Side-chain substitutions in an antibody Fv against a GCN5-related N-acetyltransferase

The target was a GCN5-related N-acetyltransferase from Bacillota, and the sequence used may represent one domain of the protein. The binding site consisted almost entirely of loops, in which aromatic side chains were interspersed with charged and small residues.

Target sequence: MFHLTILDAICQLASEFTDTVGIGVGLNANYGKAQRLYVKHGFIPDGSGVWYRGCSLPVGAKAYNDDELALYFTKKL

The binder was an antibody Fv, made of the variable domains of a heavy chain (HC) and a light chain (LC).

Starting design: VH: QVQLVQSGAEVKKPGASVKVSCKAFGYNFLKHAMHWVRQAPGQGLEWVGWISSRKGKTNYAQKFQGRVTMTRDTSISTAYMELSRLRSDDTAVYYCARPYGPDQGLDIWGQGTMVTVSS VL: DIQMTQSPSSVSASVGDRVTIACRASESVDDYLNWYQQRPGKAPQLLIYAASTLQSGVPSRFSGSGSGTDFTLTINSLQPEDFATYYCQQYYSREWTFGGGTKLEIK

Modelled complex:
Amino acid sequence: MFHLTILDAICQLASEFTDTVGIGVGLNANYGKAQRLYVKHGFIPDGSGVWYRGCSLPVGAKAYNDDELALYFTKKL
Amino acid sequence: QVQLVQSGAEVKKPGASVKVSCKAFGYNFLKHAMHWVRQAPGQGLEWVGWISSRKGKTNYAQKFQGRVTMTRDTSISTAYMELSRLRSDDTAVYYCARPYGPDQGLDIWGQGTMVTVSS
Amino acid sequence: DIQMTQSPSSVSASVGDRVTIACRASESVDDYLNWYQQRPGKAPQLLIYAASTLQSGVPSRFSGSGSGTDFTLTINSLQPEDFATYYCQQYYSREWTFGGGTKLEIK
Repeated sequence: MFHLTILDAICQLASEFTDTVGIGVGLNANYGKAQRLYVKHGFIPDGSGVWYRGCSLPVGAKAYNDDELALYFTKKL
Repeated sequence: QVQLVQSGAEVKKPGASVKVSCKAFGYNFLKHAMHWVRQAPGQGLEWVGWISSRKGKTNYAQKFQGRVTMTRDTSISTAYMELSRLRSDDTAVYYCARPYGPDQGLDIWGQGTMVTVSS
Repeated sequence: DIQMTQSPSSVSASVGDRVTIACRASESVDDYLNWYQQRPGKAPQLLIYAASTLQSGVPSRFSGSGSGTDFTLTINSLQPEDFATYYCQQYYSREWTFGGGTKLEIK
């Protein structure tokens, strides 16, 4: 509940300045609740694929399943 | 064709700040992080940190946390490193460098920017 | 952070010699280990990434080996242009670290 209230407020405030909001979400299991929350609020992957340590992760490249492995989402407001 | 071009040498007094620029040519600036590495005269290489060109996320070496700020302007494919509260041991050549990807090394380096801090 | 220790700090050798440079990590870095060459007055250049993969355009006389904590750079048939300082660097951890360098001097 508290998490939902903050996300709604951020989206409402952002809608005064932009038509799109973006967020990076970790891929490991520690981010499962966050992943579900953002999807439920209309966030979808931005289509850029997986990112690791500031780079687009090439197909076939190795990365650890750590907190720096991320997918970016956007929501059209 | 792929290259990184840095701003010119700087002379600063202790306590000042310096901002070095690094303009990328010939590759997709948005897909790669930009790293910063420094080298004091006669010394080895020291990693400062990186910035995600697309997302602006930063990762700094703990030694520089609180004194370094990395930014970028995606419209001109340029990364910046600002170092504040300069002291004489910050005298170094500052390099920007691009990793090919997170699983590879820094394959493209700028020419370096000499920053001299003297009283 | 992960400390990288290079040895020797300097070495003198003749053209045609085989030179080896060691790099030791304070903890395992798997194969996340790069080697760089820096000629006097120039920016570093990537020689080897992933411990043993030769960067495009690097002469085949350069080779890297090792994994975990112990790594070696080998230069076969040393050439005059190989006069430089060589750095190892780990990129396994969040904070990247370089070795102290090995200066190669041509006799």

All structures and outcomes described here were predicted by modelling and, though plausible, have not been verified by experiment. Residues are numbered sequentially along each chain rather than by an antibody scheme, and binder residues carry the prefix HC or LC.

In the starting model, HC A33, HC W50 and HC S52 gathered around target G54, while HC K31 and HC A33 formed main-chain hydrogen bonds with target S56 and G54, respectively. HC R54 and HC K55 formed salt bridges with target D46, and HC P102 rested against target Y52, C55 and L57. The light chain engaged target R53, K62 and Y64. This design served as the first lead, and each candidate was built from the current lead and compared with it.

The first candidate, HC S52Q in CDR-H2, underperformed in silico. Serine had sat against target G54, whereas glutamine could not be placed with confidence. A glycine lets its neighbors approach closely, so there may have been too little room for a longer side chain, although the uncertain structure left this unconfirmed. Serine was retained.

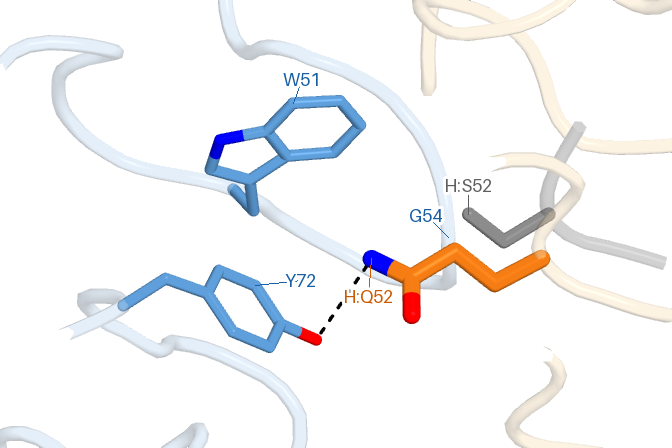
HC S52Q is shown with the old side chain in gray, the new one in orange, and target W51, G54 and Y72 in blue. Each close-up shows one of several predicted models, with close polar atoms joined by dashes; the text follows the consensus of the predictions, so the two can differ.

For LC Y32F in CDR-L1, the predicted effect was neutral. Phenylalanine lay against target Y64 as tyrosine had, suggesting that the ring mattered more than its hydroxyl group. Elsewhere, LC R94 gained packing and a salt bridge with target E68, without any evident net benefit. The current lead was unchanged.

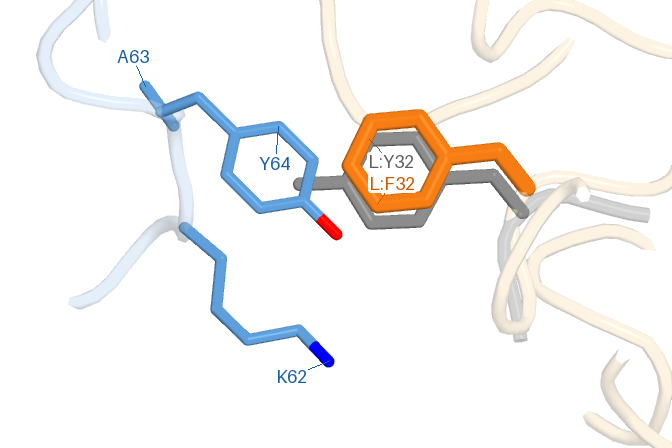
LC Y32F is shown with target K62, A63 and Y64.

HC N59D, in CDR-H2, had a negative predicted effect. Asparagine had only grazed target E68, and the model gave no reliable position for aspartate. Since the two side chains are similar in size, repulsion from the nearby glutamate was a possible explanation. The substitution was dropped.

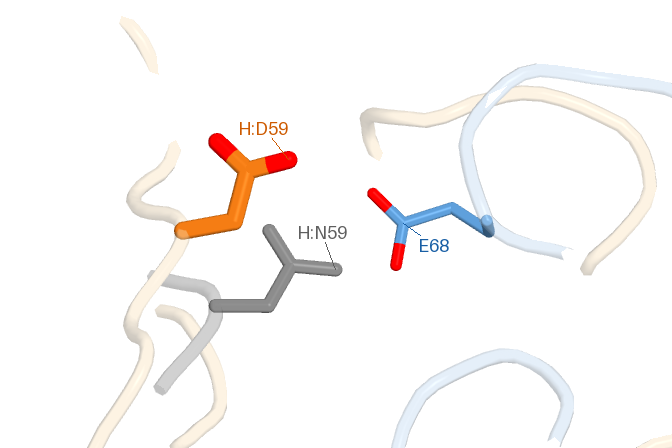
HC N59D is shown with target E68.

The next candidate, HC K55Y in CDR-H2, outperformed the current lead in silico by a wide margin. Lysine had formed a salt bridge with target D46 and leaned on target Y72. Tyrosine kept the Y72 contact, added packing against target W51, and hydrogen-bonded to target D46 and S48. A ring tipped with a hydroxyl group appeared well suited to this patch, where aromatic and polar groups lie together. LC R94 also came into contact with target E68. This candidate became the current lead.

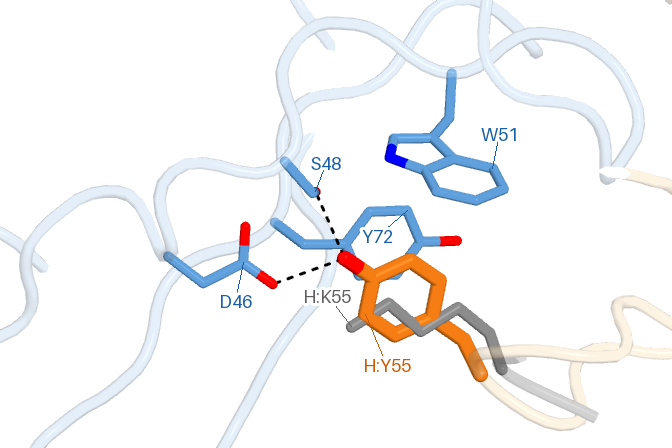
HC K55Y appears alongside target D46, S48, W51 and Y72.

HC Y55R + LC D30T was predicted to destabilize the complex strongly. Arginine at HC 55 restored a salt bridge with target D46 and kept contacts with target S48 and Y72, but lost the packing against target W51. In CDR-L1, threonine hydrogen-bonded to target Y64 just as aspartate had. Loss of the aromatic ring was the likelier cause, in keeping with the poorer showing of lysine at HC 55, but the two substitutions were not tested separately. Neither was kept.

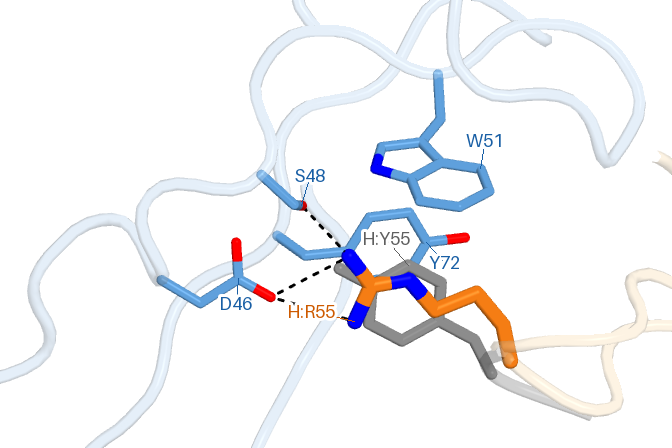
HC Y55R is drawn with target D46, S48, W51 and Y72.

With HC G101S + LC S93G, the predicted effect was positive. In CDR-H3, glycine had made only marginal contact with target C55, while serine rested against target P58. In CDR-L3, the backbone hydrogen bond from LC S93 to target R53 had faded to a slight contact in the current lead, and glycine restored it. HC D103 also gained a hydrogen bond to the backbone of target K62. A little more surface in one loop or more backbone freedom in the other could have helped, and the credit could not be divided. Both substitutions were carried forward, joining HC K55Y.

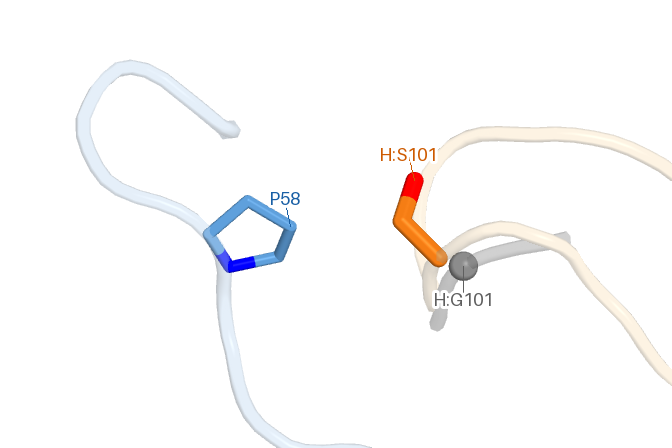
HC G101S is shown with target P58.

HC K31L, in CDR-H1, performed about as well as the current lead in silico. Both lysine and leucine lay against target S56 and shared a main-chain hydrogen bond with it. That bond needs no particular side chain, which probably explained the tolerance. HC D103 picked up packing against target K62, but the candidate was not adopted.

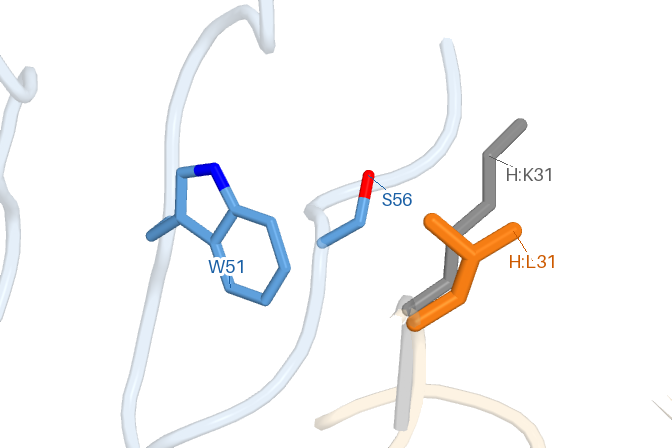
HC K31L appears with target W51 and S56.

The combination HC R54L + LC G93E underperformed severely in silico. In the current lead, HC R54 of CDR-H2 lay against target W51, no longer making its initial salt bridge, and leucine preserved that packing. Glutamate at LC 93 lost the backbone hydrogen bond to target R53 and scarcely reached that residue, despite their opposite charges. The lost bond offered one explanation, and the shift toward negative charge at a site containing target D46 and E68 offered another. Neither substitution could be blamed alone, and both were discarded.

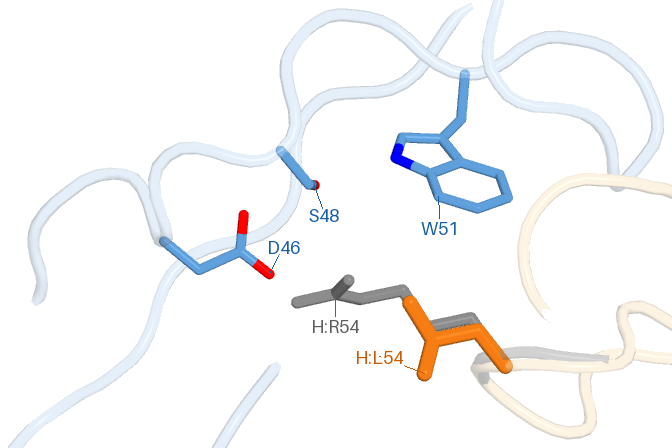
HC R54L is drawn with target D46, S48 and W51.

The predicted effect of HC A33S + HC R54S was strongly negative. Serine at HC 33, in CDR-H1, kept alanine's packing and main-chain hydrogen bond with target G54, and serine at HC 54 still touched target W51. The contacts therefore did not explain the result. A hydroxyl group may have been awkward so close to the target backbone, or the length and charge of arginine may have been missed. The current lead stood.

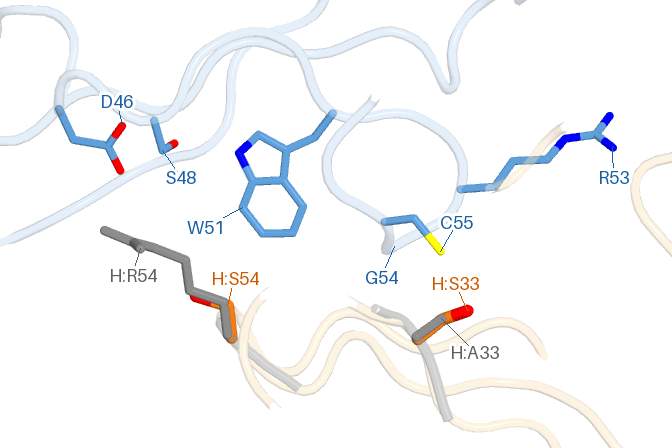
HC A33S + HC R54S is shown with target D46, S48, W51, R53, G54 and C55.

HC K31Y left the predicted stability of the complex essentially unchanged. Tyrosine reproduced lysine's main-chain hydrogen bond and packing with target S56. Basic, aliphatic and aromatic residues had now fared alike here, supporting the inference that this position worked mainly through its backbone. Lysine stayed in place.

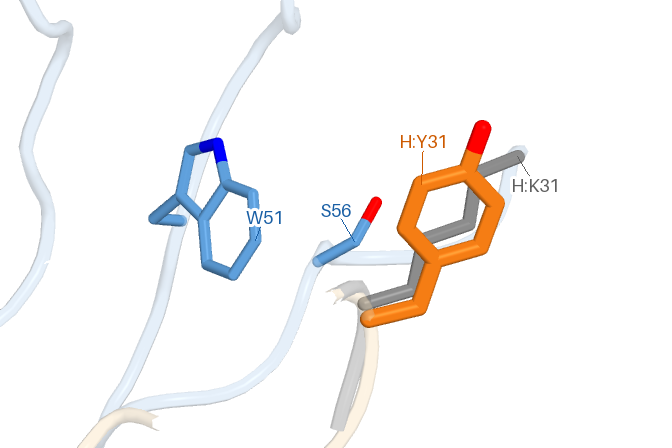
HC K31Y is shown with target W51 and S56.

A candidate carrying HC R54K roughly matched the current lead in silico. Lysine lay against target W51 as arginine had. Both have a long hydrocarbon stem ending in a positive charge, which may suit a position near a tryptophan and the acidic target D46. This remained tentative, because leucine and serine had been tried at HC 54 only alongside other substitutions. Arginine was retained.

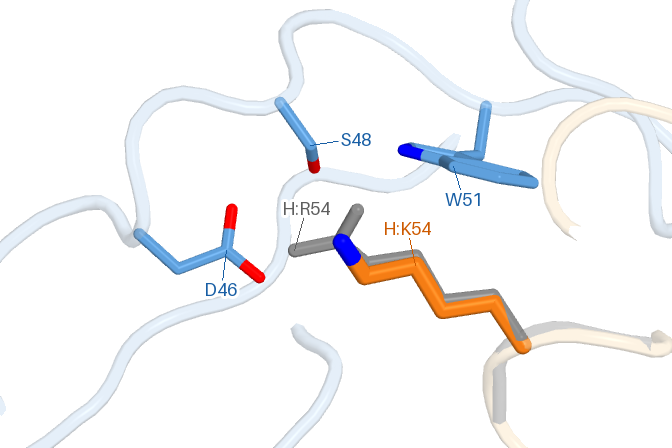
HC R54K appears alongside target D46, S48 and W51.

HC P102I + LC R94K was predicted to destabilize the complex greatly. Proline in CDR-H3 had nestled against target Y52, C55 and L57, whereas isoleucine reached only Y52. A new contact between HC P99 and target C55 evidently did not compensate. In CDR-L3, lysine merely brushed target R53 and E68, like the arginine it replaced. The contacts pointed toward the loss of proline, whose ring both supplies a compact nonpolar surface and restrains a loop, although a contribution from LC R94K could not be excluded. The pair was set aside.

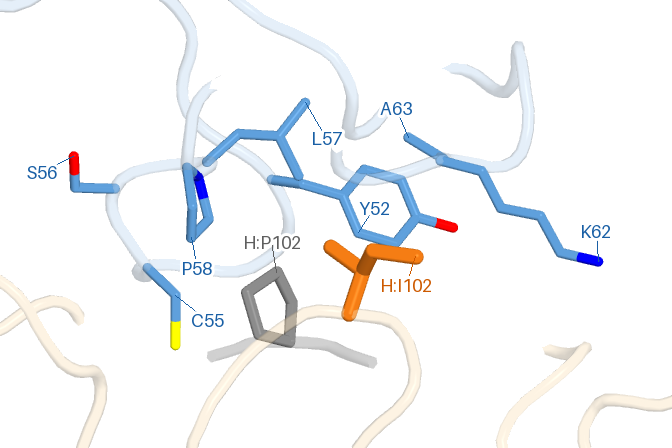
HC P102I is drawn with target Y52, C55, S56, L57, P58, K62 and A63.

LC Y92I, in CDR-L3, had no appreciable predicted effect. Isoleucine maintained both the backbone hydrogen bond to target R53 and the packing against target Y64. A branched aliphatic group apparently served as well as an aromatic ring at this position. The current lead kept its tyrosine.

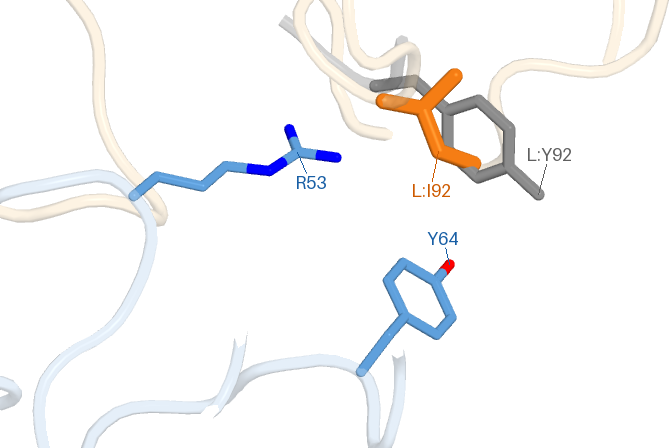
LC Y92I is shown with target R53 and Y64.

The substitution LC Y32W was predicted to stabilize the complex. Tyrosine had rested only against target Y64, while tryptophan extended across target Y52, K62 and A63 as well. HC D103 also gained packing against target K62. Since phenylalanine had been equivalent to tyrosine here, the benefit probably came from the broader indole ring covering surface that the smaller rings could not reach. This candidate became the current lead.

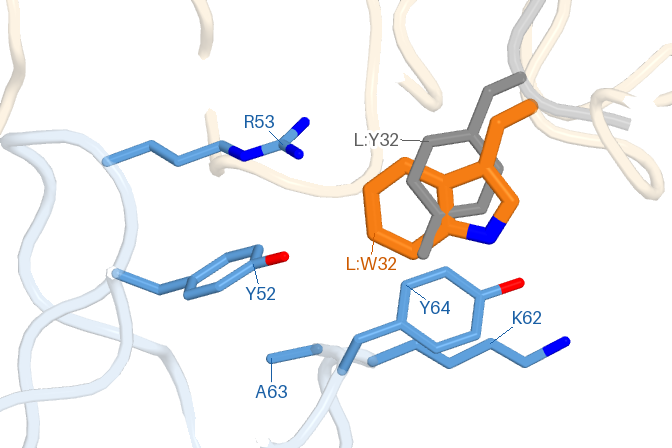
LC Y32W appears with target Y52, R53, K62, A63 and Y64.

HC S101L, in CDR-H3, underperformed the current lead in silico. Leucine touched target P58 as serine had, but HC D103 lost its packing against target A61, while HC N59 gained a hydrogen bond to target E68. The bulkier side chain may have nudged CDR-H3 out of position, although these mixed changes did not settle the cause. Serine was kept.

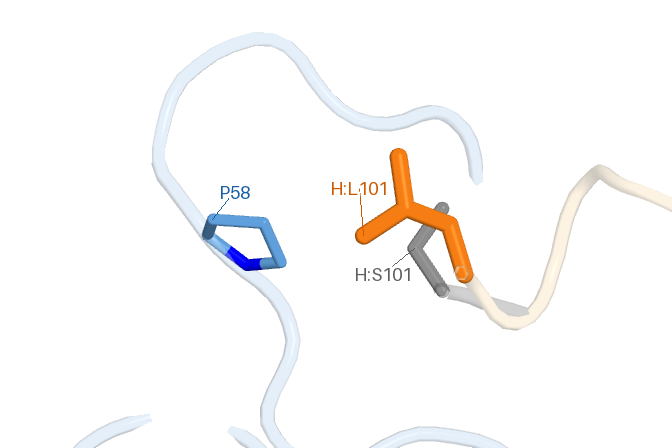
HC S101L is shown with target P58.

The best design of the series therefore carried HC K55Y + HC G101S + LC Y32W + LC S93G. It far outperformed the starting design in silico, and its interface was predicted with confidence.

Final design: VH: QVQLVQSGAEVKKPGASVKVSCKAFGYNFLKHAMHWVRQAPGQGLEWVGWISSRYGKTNYAQKFQGRVTMTRDTSISTAYMELSRLRSDDTAVYYCARPYSPDQGLDIWGQGTMVTVSS VL: DIQMTQSPSSVSASVGDRVTIACRASESVDDWLNWYQQRPGKAPQLLIYAASTLQSGVPSRFSGSGSGTDFTLTINSLQPEDFATYYCQQYYGREWTFGGGTKLEIK

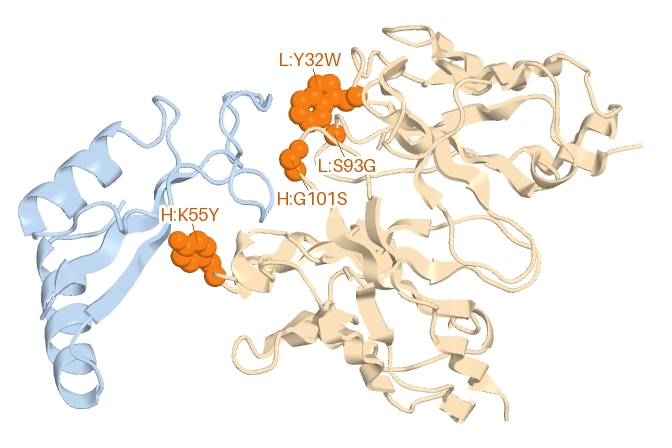
The whole final complex is shown with the target in pale blue, the binder in pale orange, and the side chains that differ from the starting design as orange spheres.

Taken together, the predictions favored a binder that held the target's loops with backbone hydrogen bonds and covered the neighboring aromatic residues with rings of its own. The clearest preferences were tyrosine at HC 55, which joined packing against target W51 and Y72 to hydrogen bonds with target D46 and S48, and tryptophan at LC 32, which spanned target Y52 and K62 through Y64. HC A33, HC W50 and HC S52 surrounded target G54, HC P102 fitted against target Y52, C55 and L57, and HC D103 met target A61 and K62. LC D30 hydrogen-bonded to target Y64, and the backbone of LC 91 to 93 held target R53. Serine at HC 101 and glycine at LC 93 were favored as a pair. Either long basic residue served at HC 54, while HC 31 accepted varied side chains and LC 92 accepted isoleucine.

The predictions disfavored glutamine at HC 52 and leucine at HC 101, where the smaller serine did better, as well as aspartate at HC 59 and a basic residue in place of tyrosine at HC 55. With less certainty, because the evidence came from paired substitutions, they also argued against replacing HC P102 or HC A33, removing the charge at HC 54, and placing glutamate at LC 93.